Designing a minibinder against the TnsA C-terminal domain

This site asks a binder to cover exposed leucines while also accommodating the lysine, arginine, glutamine and histidine around them, whose polar groups are costly to bury without a partner. The target is the TnsA endonuclease C-terminal domain-containing protein from Vibrio anguillarum, and the binder is a 70-residue miniprotein that lays its strands against a largely helical surface.

Target sequence: TERQVEPGLKENLQWLHPALVNDSGERSNQELLSIVERLLTHQNVKVGGLCAQLDDSYQVEPGFHIEAFRLAIARKIVLAPLAQSFYHWTTSELVITEHSLELRRGNVS

Starting binder: MLSREEAIELVYKENSDFDDENDKDVDDYENGLVAFFGSGDILYMYFVDYDDESLDVLIYDKDTQVLEVN

Predicted structure:
Amino acid sequence: TERQVEPGLKENLQWLHPALVNDSGERSNQELLSIVERLLTHQNVKVGGLCAQLDDSYQVEPGFHIEAFRLAIARKIVLAPLAQSFYHWTTSELVITEHSLELRRGNVS
Amino acid sequence: MLSREEAIELVYKENSDFDDENDKDVDDYENGLVAFFGSGDILYMYFVDYDDESLDVLIYDKDTQVLEVN
Repeated sequence: TERQVEPGLKENLQWLHPALVNDSGERSNQELLSIVERLLTHQNVKVGGLCAQLDDSYQVEPGFHIEAFRLAIARKIVLAPLAQSFYHWTTSELVITEHSLELRRGNVS
Repeated sequence: MLSREEAIELVYKENSDFDDENDKDVDDYENGLVAFFGSGDILYMYFVDYDDESLDVLIYDKDTQVLEVN
């Protein structure tokens, strides 16, 4: 059991890998934080479904929000329950990190 | 270009404690494989690309929930 990894954790870490190793830096941390905060205005909603709904309502290409969310996790802007299958993630389980809170304070002008 | 067996050998060279018995800790991934090795709260992930012959090491701490590229 010490060598076994939860199937949800394996899937999520594989999903995150490209965002970790291929991050061009093109999208700003402030943009990603804004997108995470947008998700958090919806309490206890399935993340996958919400992202799809937001793509439509904000008239952006499919995948826009979920890709930004993935990058936000990779940059440690938001914590998600990685040991659980993505299908079960709700917005109530997402936590904005202290790093992100510092970004918001530092961006006051 | 690496074979699957050569890719696993790269993982062994990186971590001699890795055990691929029954292949349950190795999955197909993109144009290569990913191997998993747990030690306490730390999970190591070895991503090998067959064509690039490259190895990426990711480290996840289950206690702190910090994920890093090594």

Every structure and every effect on binding here is a computer prediction, not a measurement. Each trial mutates the incumbent, meaning the best binder so far.

1. M45→H/Y60→W is predicted to impair binding. Binder M45 and Y60 both rest on target L13, and the tyrosine also covers target L9 and L82. The histidine only grazes target Q14 and H17, while the tryptophan meets target L9 and A83. Uncovering leucines is a plausible cost, though neither mutation can be blamed individually.

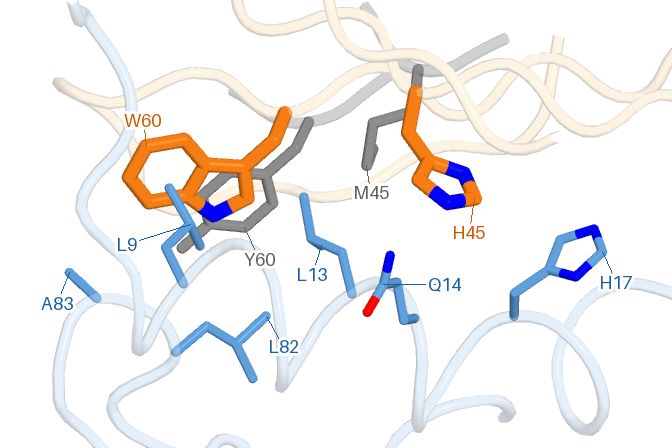
Y60→W and M45→H near target L9, L13, Q14, H17, L82 and A83, with old side chains gray, new ones orange and target residues blue. Dashes in these pictures mark polar contacts in a single prediction; the discussion ignores those that don't recur across predictions.

2. D27→A/L58→V ranks worse than the starting design. Binder L58 spans target H17 and L20, whereas the shorter valine keeps only L20. Binder position 27 has little contact before or after, so lost coverage at 58 may be responsible, but the pair leaves that unproven.

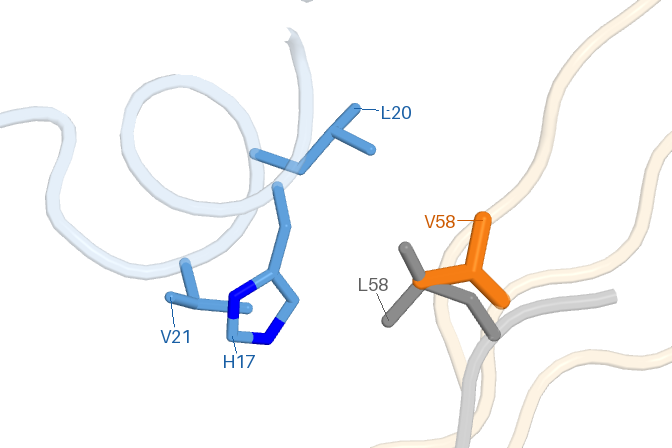
L58→V beside target H17, L20 and V21.

3. D19→N/D27→S leaves predicted binding about the same. Binder position 19 has no lasting contact in either form, and the serine skims target Q14 much as the aspartate does. Neither carboxylate appears essential here.

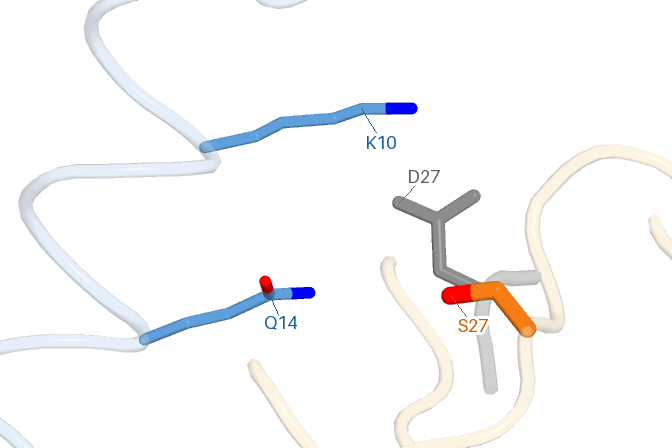
D27→S beside target K10 and Q14.

4. K24→E makes no appreciable difference to the ranking. Binder K24 has a backbone hydrogen bond to target K10, while the glutamate only brushes target T1 and K10. This loop seems to tolerate both the lost bond and the reversed charge.

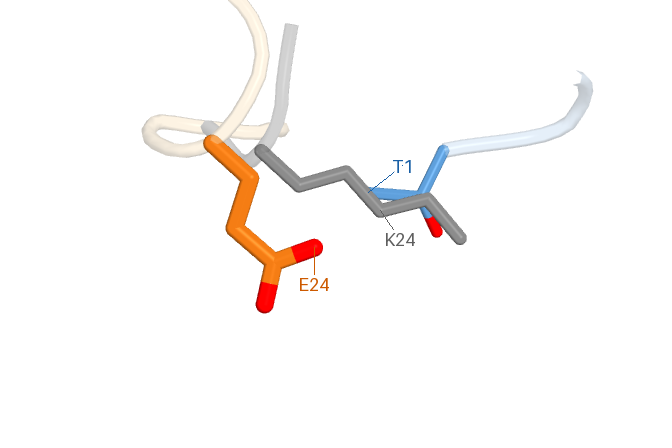
K24→E near target T1.

5. D25→E/L58→T ranks level with the incumbent. The longer acid lies against target K10 and forms a salt bridge with it, while the threonine largely lets go of target H17 and L20. Gains and losses may cancel, although hydrogen bonds to target R3 and Q14 also change elsewhere.

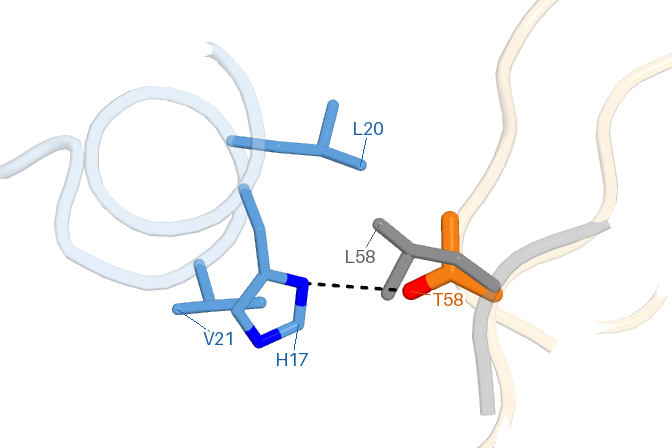
L58→T with target H17, L20 and V21.

6. F47→P/L58→R brings a large predicted loss. In the incumbent, binder F47 covers target Q14 and H17, and binder L58 covers target H17 and L20. The variant cannot be placed reliably, so its contacts are unknown. Proline lacks the backbone NH used in strand pairing, and arginine puts a charge where a hydrophobic group sat. Either could be damaging.

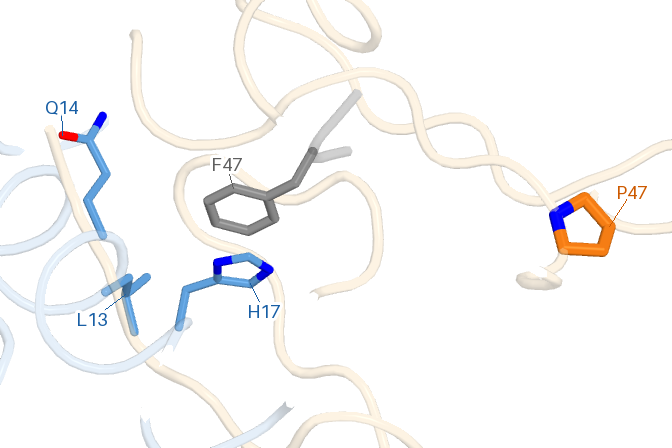
F47→P, with the variant laid onto the earlier design's pose, near target L13, Q14 and H17.

7. M1→E is predicted to be neutral. Neither residue at the binder's N-terminus stays in contact with the target. Elsewhere, binder K62 gains contact with target L9 and binder L67 loses target L16, with no evident net effect.

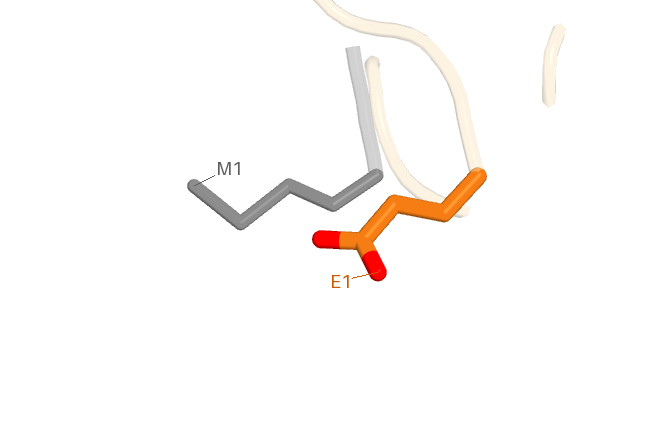
M1→E, with no target residue close enough to draw.

8. Y60→R is predicted to diminish binding sharply. The binder's tyrosine sits against target L9, L13 and L82, and no trustworthy arrangement emerges for the arginine variant. This single mutation shows that the position matters, probably because a flexible, charged side chain is a poor substitute for an aromatic ring among leucines.

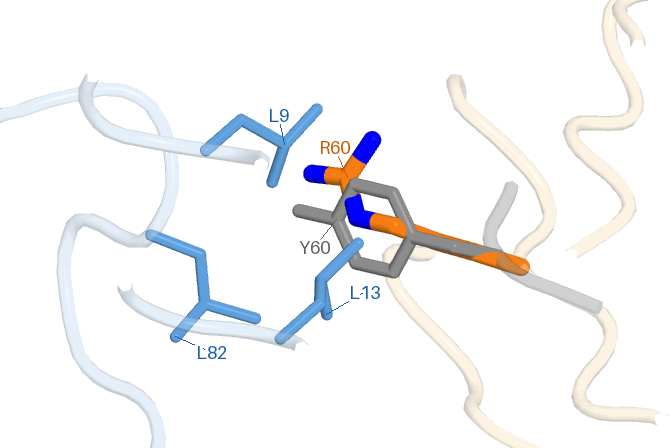
Y60→R among target L9, L13 and L82.

9. D56→N ranks worse. Binder D56 hydrogen-bonds to target H17 and leans on target V21, while asparagine keeps only a faint touch on each. The two side chains are nearly the same size, which suggests that the carboxylate is the better partner for the histidine.

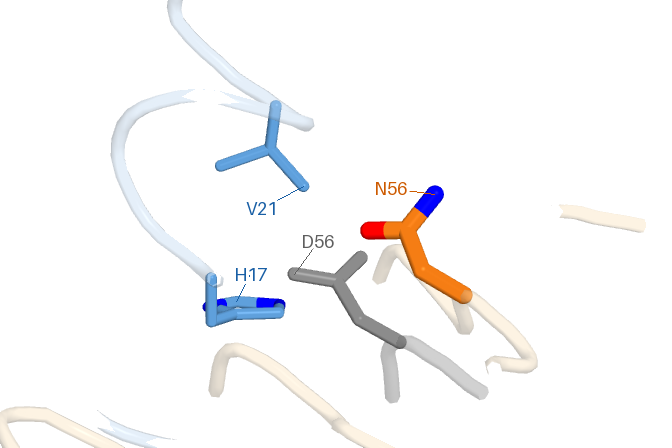
D56→N beside target H17 and V21.

10. L58→I/Q65→G leaves the ranking essentially unchanged. Isoleucine preserves the contacts with target H17 and L20, and glycine gives up only a glancing approach to target L79 and A80. Binder L67 slips off target L13 and L16, as in trial 2, so that shift alone is unlikely to explain the earlier loss.

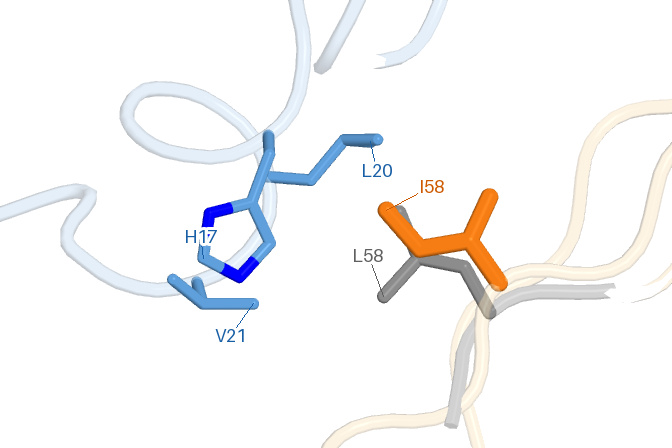
L58→I against target H17, L20 and V21.

11. D19→Y yields neither a predicted gain nor a loss. The tyrosine, like the aspartate, finds no steady partner on the target. Presumably an aromatic ring adds little without a surface within reach.

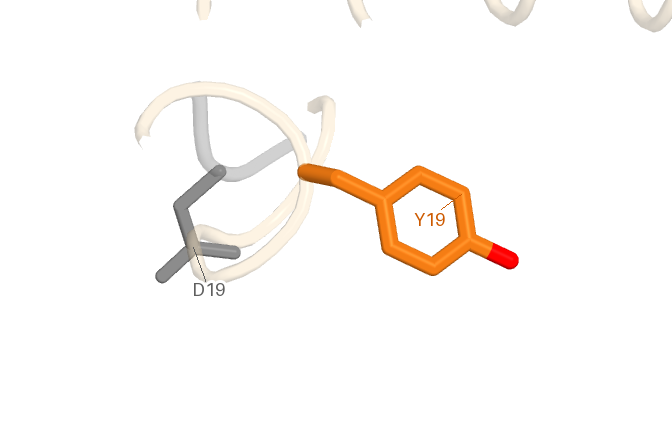
D19→Y, with the old binder laid onto the new pose and no target residue near enough to draw.

12. D25→E/L58→K is predicted to impair binding. The glutamate again bridges to target K10, and the lysine still lies along target H17 and L20. Trial 5 differs only in having threonine at binder position 58, so lysine is the poorer choice despite its closer contact. Its positive charge may be unwelcome beside a leucine and a histidine.

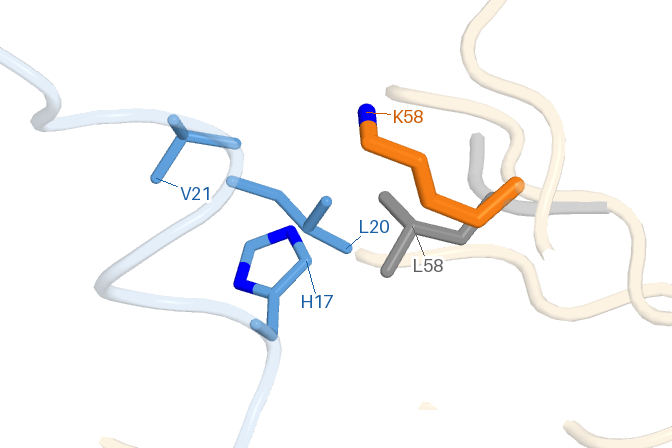
L58→K next to target H17, L20 and V21.

13. K62→F is predicted to boost binding greatly, and the variant replaces the starting design as incumbent. The lysine in this binder loop only skims target E6 and L9, whereas phenylalanine settles against target R3 and L9. Binder D41 also gains a salt bridge to target R3, and binder Q65 meets target P81 and hydrogen-bonds to the backbone of target L82. The ring probably extends the hydrophobic interface and helps seat the surrounding polar groups.

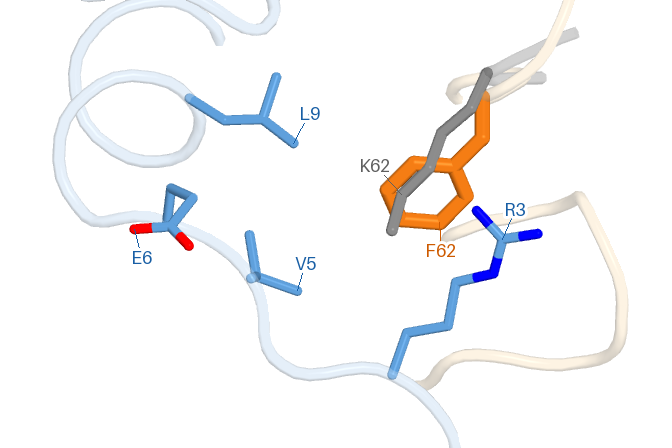
K62→F with target R3, V5, E6 and L9.

14. F36→W/D56→E ranks better than the new incumbent, and both mutations are carried forward. Binder F36 contacts only target K10 at this stage, while the larger indole reaches target K10, L13 and Q14. The glutamate keeps the hydrogen bond to target H17 but leaves target V21. Broader coverage of the helix is an attractive explanation, though neither mutation is tested alone.

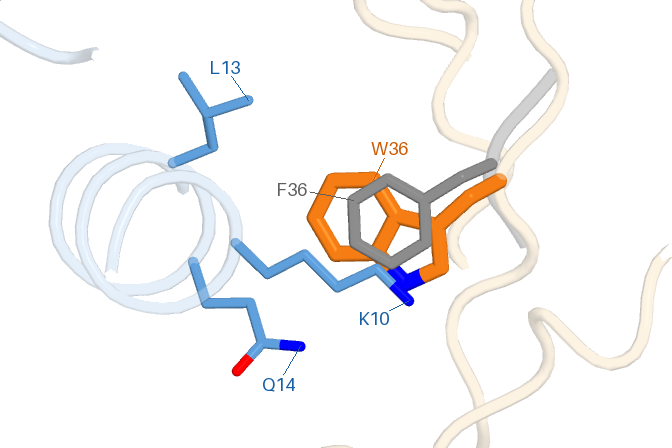
F36→W beside target K10, L13 and Q14.

15. K24→Y/Y60→F ranks about the same, so the incumbent stays. The new tyrosine picks up target E2, where the lysine now has no stable contact. Phenylalanine retains target L9, L13 and L82, suggesting that the ring at binder position 60 matters more than its hydroxyl.

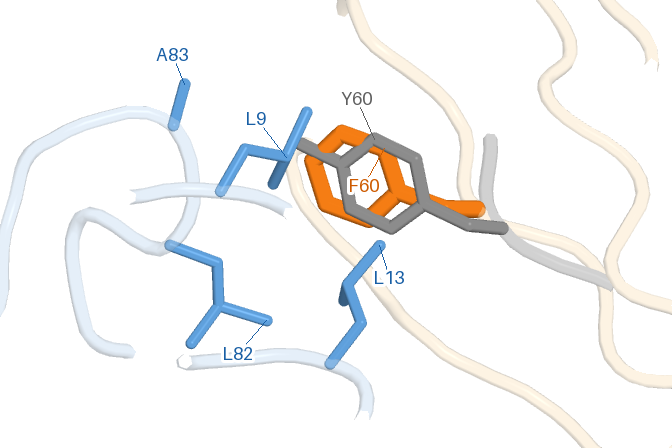
Y60→F among target L9, L13, L82 and A83.

16. E56→Y produces a large predicted loss. The hydrogen bond to target H17 disappears, and the tyrosine scarcely reaches target H17 or V21. Binder Q65 and V66 also lose contacts with target A83 and K76, respectively. Together with trial 9, this points to a preference for an acid at binder position 56.

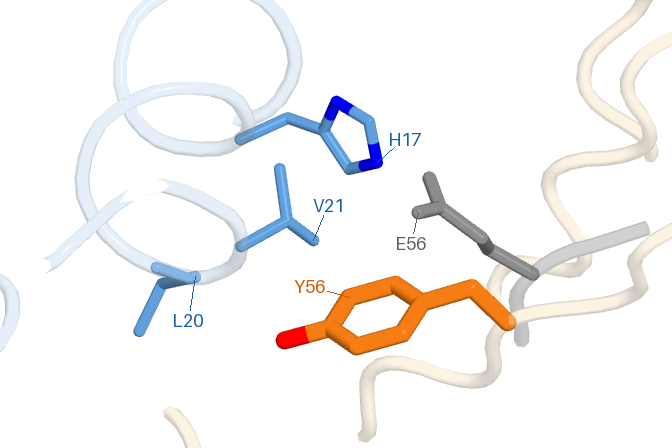
E56→Y near target H17, L20 and V21.

The best design overall comes from trial 14. It carries F36→W/D56→E/K62→F, ranks far better than the start and has a confidently predicted interface.

Final binder: MLSREEAIELVYKENSDFDDENDKDVDDYENGLVAWFGSGDILYMYFVDYDDESLEVLIYDFDTQVLEVN

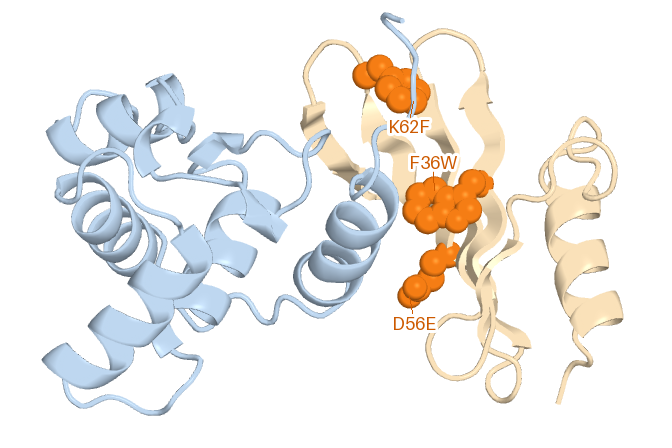
The final complex, with the target pale blue, the binder pale orange and the side chains that differ from the start as orange spheres.

The predictions favor broad aromatic and aliphatic coverage of the target's leucines. Binder position 60 suits tyrosine or phenylalanine against target L9, L13 and L82, and phenylalanine at binder position 62, against target R3 and L9, gives the clearest gain. Tryptophan at binder position 36 is favored at least in combination with E56, while position 58 accommodates leucine or isoleucine. Binder M45, L67 and V69 complete the modelled cover over target L13, L16 and L20, though none is tested individually.

The strongest polar preference is for aspartate or glutamate at binder position 56, facing target H17, which binder Y29 and F47 also contact. The predictions argue against replacing that acid with asparagine or tyrosine, and against arginine at binder position 60 or lysine at 58. Proline at 47 and the M45→H/Y60→W pair are also best avoided, on the weaker evidence of double mutations. The changes tried at binder positions 1, 19 and 24 offer no predicted benefit.